Engineer: The target is a helix-turn-helix domain-containing protein from Bradyrhizobium: MGRRFASLGLDEVERAELTSLASRRSTAQALALRARIILACAVGEQSKVVATRLGIDPDTVGKWRRRFAEHRLGGLWEPRSGTPRCETGTRPS
The starting antibody Fv, numbered sequentially along each chain, is: VH: EVQLVESGGGLVKPGGSLKLSCAASGFTFSNSWMSWVRQTPEKRLELVAHIRSDGSTTYYPDTVKGRFTISRDNAKNTLYLQMSSLKSEDTAMYYCTRLSFLSGIVFYWGQGTTLTVSS VL: DIVMTQSHKFMSTSVGDRVSITCKASQDVDFLVAWYQQRPGQSPKLLIYSADKRFTGVPDRFTGSGSGTDFTFTISSVQAEDLAVYYCQQGKSSSLTFGGGTKLEIK

Predicted complex (target, then binder):
């Protein structure tokens, strides 16, 4: 299995949002991890390198890379549903 | 280049209605949360409404809830604000904005359109 | 609603000076504070997000710091073009409330 290239082409808004999600204390652990995955993939790191550094399964990296490619930021929040419910972020619930 | 161009502002009497539009370009509108933020004559900034990228979730502060409706047409890359029961305190410059998904960041602001509510 | 307070409405400074603008939140907002610049006749523009992160294209003389309730925006060496009103804004609650603004005058 050779090197895998999956540049995600983040715009500055997406990069800022992912950076915020990855660093703030109120972000759910799973969402923060997904943000870190995408940030790492966006700089061109191979999926297995990302997986090793974050201590996760390469298949998990591939899953979130594919979801972001298809649905961008929305793909990270609602893996099972297209309608988000209240969670941590810009609104209290 | 991100562009947000508001239109539809004007002079309206108290109790009147007006609909603002915002034409968006330079980014994938259907993937972006959007908002309206207004600036009063005293230069205070106030969120008016925000809307999820697919239109499914909206938010309104109590000052406008029940009087204003934010909506979007993703096929036309256009954001709207329908305003009714207008009051003199609604007098402001209204900005169309590109909003963050979850982090409350207002990334880009349009040039604004002015609403004046006066007898 | 979370109230964002900028205690100084006006500040006067000179080119080359270091200036700091403060913002206090009425409740803990974590790092979820952004700072905006509005030059005369222009729309607001994002400078700082997540308390201390510069947005793309923002010069490094603009910095932010703080967490929780107390936030500071600093210009390390003021330039003539920094004449503007500066606003803080909390992103913790859906209300996205702004501070009252601080007008920086360069004289």
């Amino acid at each position: 299995m050779g090197r895998r290239f999956a540049s995600l082409g983040l715009d500055e808004v997406e990069r800022a949002e992912l950076t915020s999600l990855a660093s703030r204390r109120s972000t759910a652990q799973a969402l923060a991890l997904r943000a870190r995955i995408i940030l790492a993939c966006a700089v061109g790191e191979q999926s297995k390198v990302v997986a090793t550094r974050l201590g996760i399964d390469p298949d998990t990296v591939g899953k979130w890379r594919r979801r972001f490619a298809e649905h961008r930021l929305g793909g990270l929040w609602e893996p099972r549903s297209g309608t988000p419910r209240c969670e941590t972020g810009t609104r209290p619930s | 280049e991100v562009q947000l161009v508001e239109s539809g502002g004007g002079l309206v009497k108290p109790g009147g209605s007006l609909k603002l539009s915002c034409a968006a370009s330079g980014f994938t509108f259907s993937n972006s949360w959007m908002s309206w933020v207004r600036q009063t004559p005293e230069k205070r900034l106030e969120l008016v409404a925000h809307i999820r990228s697919d239109g499914s979730t909206t938010y309104y502060p109590d000052t406008v809830k029940g009087r204003f409706t934010i909506s979007r047409d993703n096929a036309k890359n256009t954001l709207y604000l329908q305003m009714s029961s207008l009051k003199s305190e609604d007098t402001a410059m209204y900005y169309c904005t590109r909003l963050s998904f979850l982090s409350g960041i207002v990334f880009y602001w349009g040039q604004g359109t002015t609403l004046t509510v006066s007898s | 609603d979370i109230v964002m307070t900028q205690s100084h409405k006006f500040m006067s400074t000179s080119v080359g000076d270091r200036v700091s603008i403060t913002c206090k939140a009425s409740q803990d907002v974590d790092f979820l504070v952004a700072w905006y610049q509005q030059r005369p006749g222009q729309s607001p523009k994002l400078l700082i997000y997540s308390a201390d992160k510069r947005f793309t294209g923002v010069p490094d003389r603009f910095t932010g710091s703080g967490s929780g309730t107390d936030f500071t925006f600093t210009i390390s060496s003021v330039q003539a073009e920094d004449l503007a009103v500066y606003y803080c804004q909390q992103g913790k609650s859906s209300s996205l409330t702004f501070g009252g603004g601080t007008k920086l005058e360069i004289k």

Analyst: All structures and outcomes here come from a structure prediction model, and none has been tested by experiment.

Engineer: The first trial is heavy Asp54→Leu, in CDR-H2. What happens?

Analyst: Computed binding stays about level, so the starting design remains the parent. Neither the charged aspartate nor the hydrophobic leucine makes steady contact with the target.

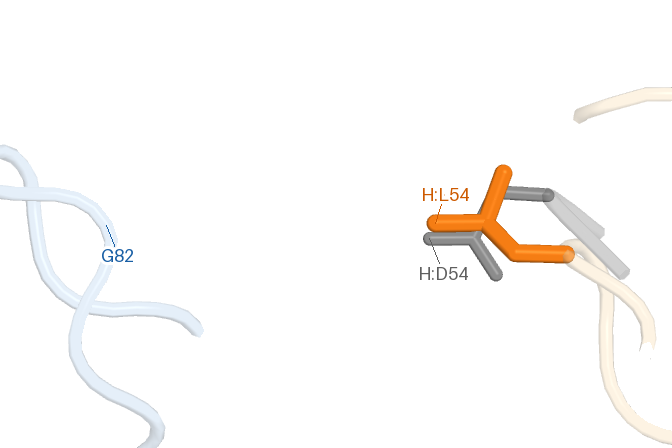
Heavy Asp54→Leu near target Gly82, with the old side chain in gray, the new one in orange and target residues in blue. The close-ups each come from a single predicted structure, whose polar contacts are dashed; the text follows the consensus of the predictions, so the two can differ.

Engineer: What about heavy Thr57→Val, in the same loop?

Analyst: The prediction hardly moves, and the parent stays. Valine replaces a hydroxyl with a methyl, but neither residue engages the target steadily. Light Lys53 loses its packing on target Thr19 at no evident cost.

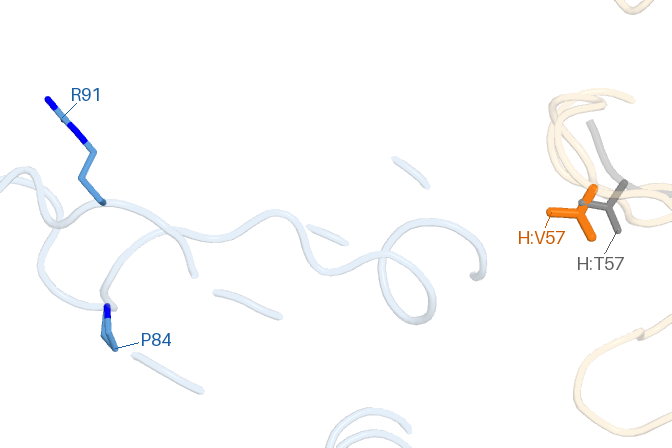
Heavy Thr57→Val beside target Pro84 and Arg91.

Engineer: And heavy Ile105→His, in CDR-H3?

Analyst: It comes out about even and is not kept. Isoleucine only grazes target Ser20, and histidine has no steady partner. The pose shifts, with light Phe31 gaining packing on target Arg24 and heavy Ser103 losing its hydrogen bond to target Ser20, so gains and losses may cancel.

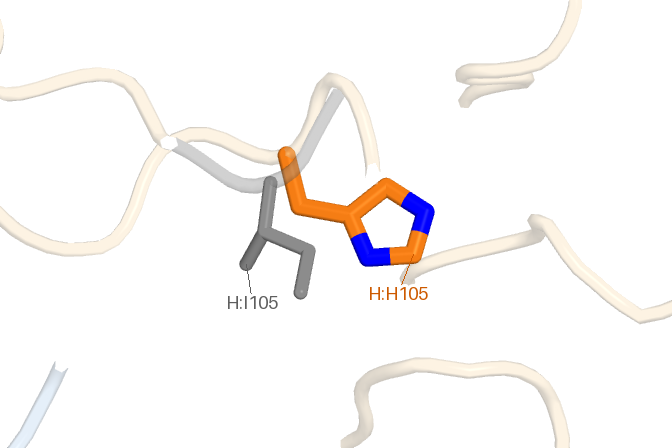
Heavy Ile105→His, with the old binder laid onto the new pose.

Engineer: How does light Gly91→Thr fare, in CDR-L3?

Analyst: It is a poorer predicted binder, so we keep glycine. The glycine has no steady target contact, yet with threonine the model cannot place the antibody confidently. Contacts don't explain this, though a branched side chain might disturb the loop.

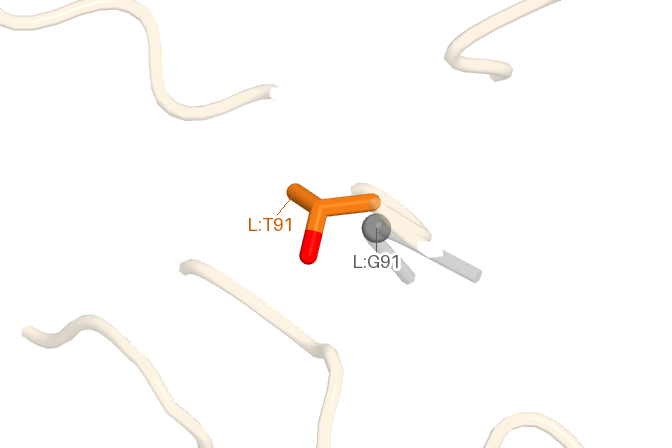
The site of light Gly91→Thr.

Engineer: Next come heavy Trp33→Ala in CDR-H1, heavy Arg52→Asn in CDR-H2 and heavy Ser103→His in CDR-H3, all together.

Analyst: Computed binding goes up, and this becomes the parent. Heavy positions 33 and 52 shrink, with no steady target contact before or after. Heavy Ser103 hydrogen-bonds to target Glu17 and Ser20, while histidine keeps a bond to Glu17 and packs against Glu17, Ser20 and Leu21. Its ring can offer both a polar group and a packing surface to that helix. But the pose also shifts, and no single change can take the credit.

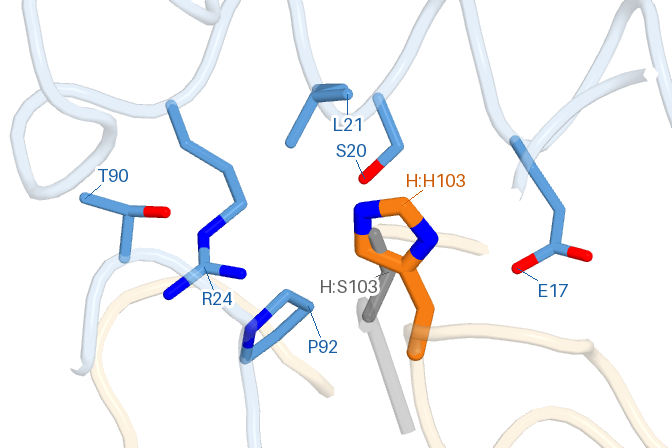
Heavy Ser103→His among target Glu17, Ser20, Leu21 and Arg24.

Engineer: What does light Asp30→Asn do, in CDR-L1?

Analyst: It comes out far behind in the prediction and is dropped. Aspartate hydrogen-bonds to target Ser26, while the asparagine variant has no reliable pose. The shapes are similar, so the negative charge may matter beside target Arg24 and Arg25. In the starting design, this aspartate forms a salt bridge with Arg25.

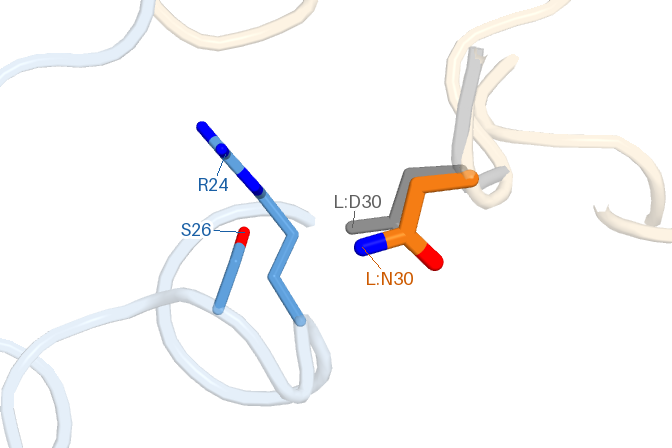
Light Asp30→Asn near target Arg24 and Ser26, with the variant laid onto the earlier design's pose.

Engineer: Back in CDR-H3, what about heavy Gly104→Asn?

Analyst: That is a better predicted binder, and we carry it forward. Glycine has no steady contact, whereas asparagine makes a backbone hydrogen bond with target Thr88, in a loop near the target's C-terminus. Light Lys53 also gains a hydrogen bond to target Ser23. Replacing a flexible glycine may help settle CDR-H3 against the target.

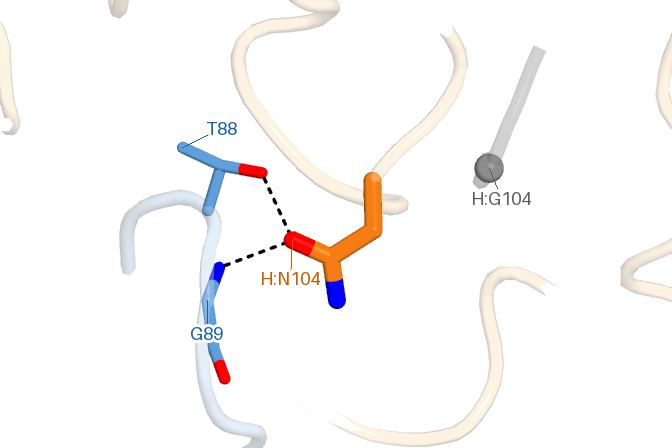
Heavy Gly104→Asn beside target Thr88 and Gly89.

Engineer: And heavy Phe101→Ser, in that same CDR?

Analyst: Computed binding goes down sharply, so phenylalanine stays. It packs against target Leu73, Gly74 and Glu87, and its backbone hydrogen-bonds to target Glu17 and Thr88. With serine, no dependable pose emerges. A small polar side chain cannot cover the same surface, which suggests the ring anchors the loop.

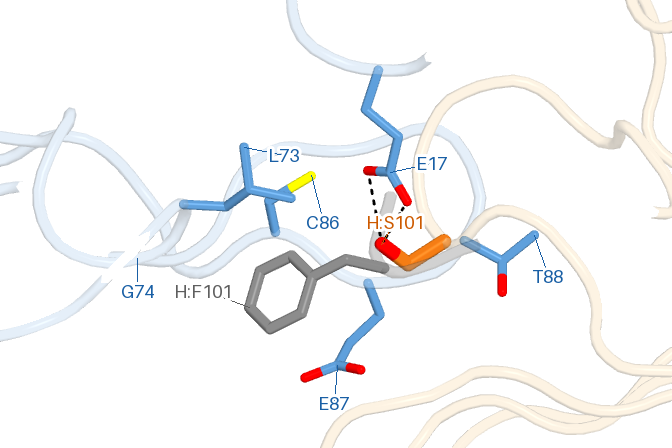
Heavy Phe101→Ser with target Glu17, Leu73, Gly74, Cys86, Glu87 and Thr88.

Engineer: What happens next door, with heavy Ser100→Gly?

Analyst: This one comes out ahead in the prediction and is the new parent. Glycine gives up serine's packing on target Glu17 but keeps the backbone hydrogen bond to target Thr88. Heavy Asn52 and Thr57 gain packing on target Thr90, while light Thr56 loses a hydrogen bond to target Glu12. Removing the side chain perhaps lets the target's loop sit closer to the heavy chain.

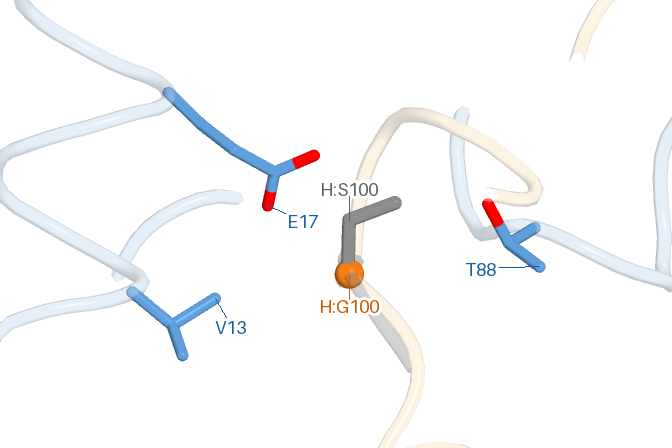
Heavy Ser100→Gly near target Val13, Glu17 and Thr88.

Engineer: How about heavy Thr57→Glu?

Analyst: Predicted binding is much the same, and the parent is unchanged. Threonine now packs on target Gly89 and Thr90. Glutamate loses that, and heavy Asn52 loses its contact with Thr90 too, so this packing seems dispensable.

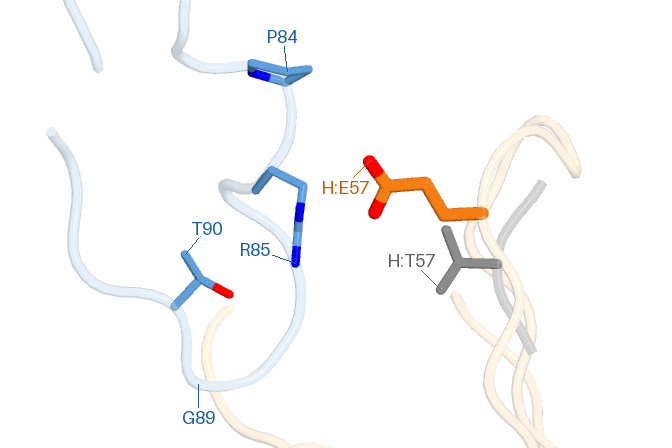
Heavy Thr57→Glu near target Pro84, Arg85, Gly89 and Thr90.

Engineer: What does light Ser50→Thr do, in CDR-L2?

Analyst: There is no real difference in the prediction, so serine stays. Threonine preserves the hydrogen bond to target Ser20 and the backbone bond with target Arg24, and adds another to Arg24. Either small hydroxyl side chain appears to suit this polar spot.

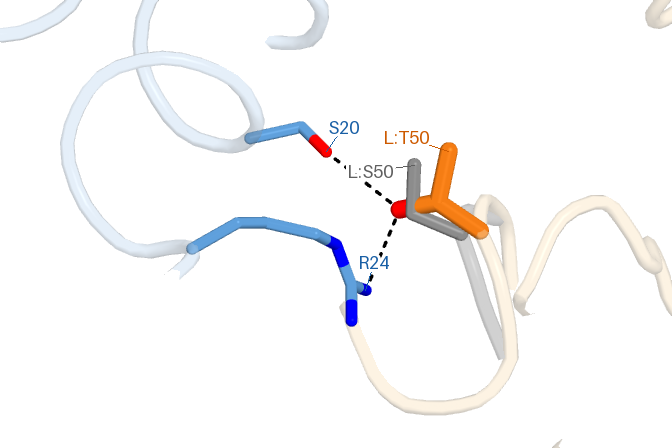
Light Ser50→Thr beside target Ser20 and Arg24.

Engineer: Now take heavy Arg98→Trp in CDR-H3, light Phe31→Trp in CDR-L1 and light Tyr49→Leu in the framework.

Analyst: The combination is a poorer predicted binder and is set aside. Heavy Trp98 packs on target Asp11 and Val13 but cannot make arginine's salt bridge to Asp11. Light Leu49 still touches target Ala16, without tyrosine's hydrogen bond to its backbone. Light Trp31 keeps the packing on target Arg24 and adds a hydrogen bond to target Ser26. The lost polar links are plausible causes, but the changes aren't tested separately.

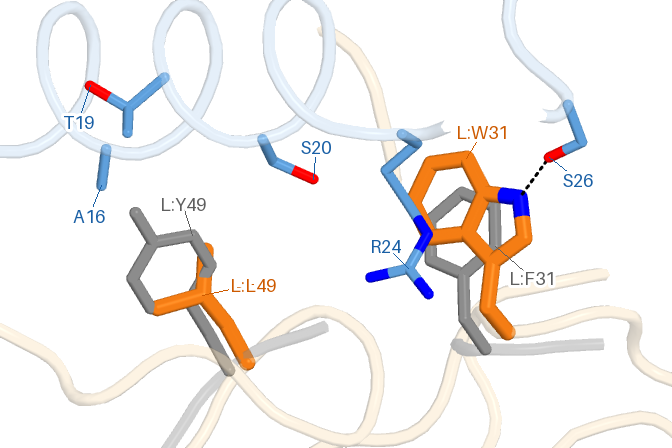
Light Phe31→Trp and Tyr49→Leu with target Ala16, Thr19, Ser20, Arg24 and Ser26.

Engineer: And light Ser50→Trp?

Analyst: Computed binding goes down, so the parent stands. Tryptophan packs across target Glu17, Ser20, Leu21 and Arg24 and keeps the backbone bond with Arg24, but gives up serine's hydrogen bond to Ser20. Farther off, heavy Ser53 loses its backbone bond with target Glu87. Since threonine is tolerated here, the large ring may wedge the partners out of their preferred fit despite its added packing.

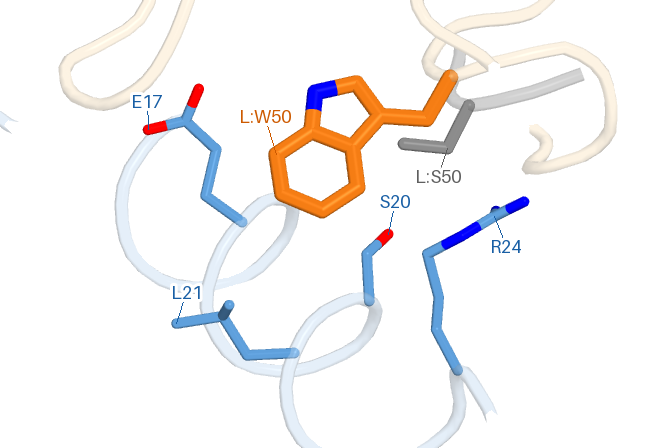
Light Ser50→Trp against target Glu17, Ser20, Leu21 and Arg24.

Engineer: What about heavy Ala33→Leu, Asn52→His and Phe107→Asp together?

Analyst: They come out far behind in the prediction, and none is kept. In the parent, heavy Ala33 brushes target Glu87 and Thr88, and heavy Asn52 packs on target Glu87 and Thr90. Heavy Phe107, in CDR-H3, covers target Val13, Ala16 and Glu17. The variant cannot be placed with confidence. Larger residues might crowd the target's loop, and aspartate would put a negative charge near Glu17 in place of a hydrophobic ring, but these effects can't be separated.

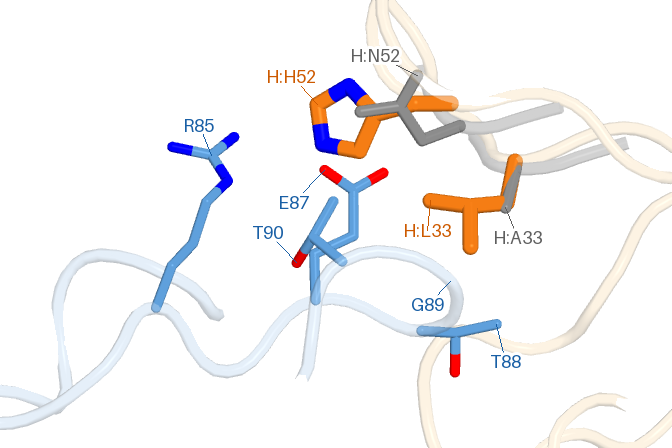
Heavy Asn52→His and Ala33→Leu near target Arg85 and Glu87 to Thr90, with the variant laid onto the earlier design's pose.

Engineer: And heavy Leu99→Met and Tyr108→Met in CDR-H3, with light Phe31→Arg?

Analyst: That gives a much poorer predicted binder, so the parent stays. Heavy Met99 loses leucine's faint touch on target Thr88, while heavy Met108 keeps tyrosine's packing on target Val13 and adds Glu12. Light Arg31 loses phenylalanine's packing on target Arg24, and light Ser50 loses its bond to target Ser20. Repulsion between the arginines is possible, though no change is isolated.

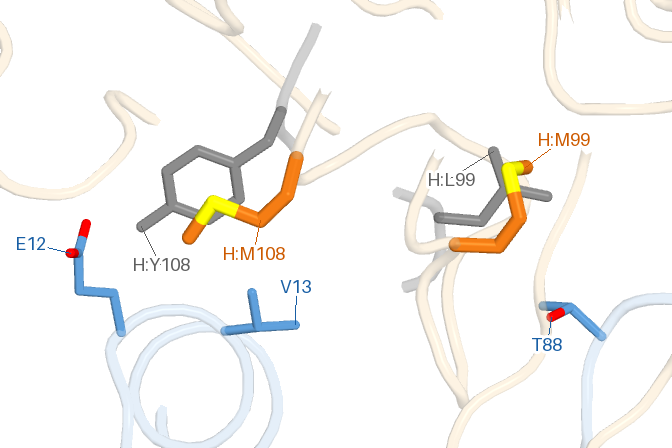
Heavy Tyr108→Met and Leu99→Met near target Glu12, Val13 and Thr88.

Engineer: Which design is best overall?

Analyst: The one carrying heavy Trp33→Ala, Arg52→Asn, Ser100→Gly, Ser103→His and Gly104→Asn, with the light chain unchanged. It is a far better predicted binder than the start, with a confidently modelled interface: VH: EVQLVESGGGLVKPGGSLKLSCAASGFTFSNSAMSWVRQTPEKRLELVAHINSDGSTTYYPDTVKGRFTISRDNAKNTLYLQMSSLKSEDTAMYYCTRLGFLHNIVFYWGQGTTLTVSS VL: DIVMTQSHKFMSTSVGDRVSITCKASQDVDFLVAWYQQRPGQSPKLLIYSADKRFTGVPDRFTGSGSGTDFTFTISSVQAEDLAVYYCQQGKSSSLTFGGGTKLEIK

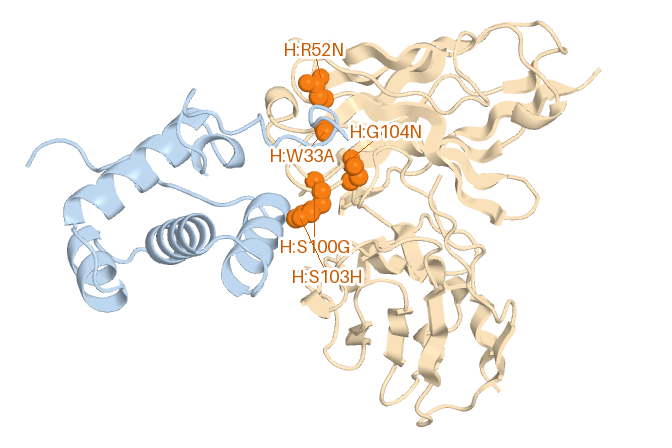
The final complex, with the target pale blue, the binder pale orange and side chains that differ from the start as orange spheres.

Engineer: So what does this target want from a binder?

Analyst: The predictions favor a CDR-H3 that spans the target's helix around Glu17 and its loop around Thr88, with backbone hydrogen bonds to both. That means glycine at heavy 100, an aromatic ring at heavy 101 against target Leu73 and Gly74, and hydrophobic heavy Leu102 against target Leu21 and Trp77. Heavy Asn104 is favored over glycine, although its own contact does not persist in the final model. Heavy His103 and smaller residues at heavy 33 and 52 are supported only as a group.

Along the target's helix, the best design pairs heavy Arg98 with target Asp11 and lays heavy Phe107 and Tyr108 on target Val13, with light Tyr49 on target Ala16. Around target Ser20 and Arg24, the predictions favor a small hydroxyl side chain at light 50, while light Phe31 packs on Arg24 and light Asp52 forms a salt bridge with it.

They argue against putting serine in place of the ring at heavy 101, adding tryptophan's bulk at light 50, neutralizing light Asp30 or replacing light Gly91 with threonine, even though light 30 and 91 make no steady contact in the final model.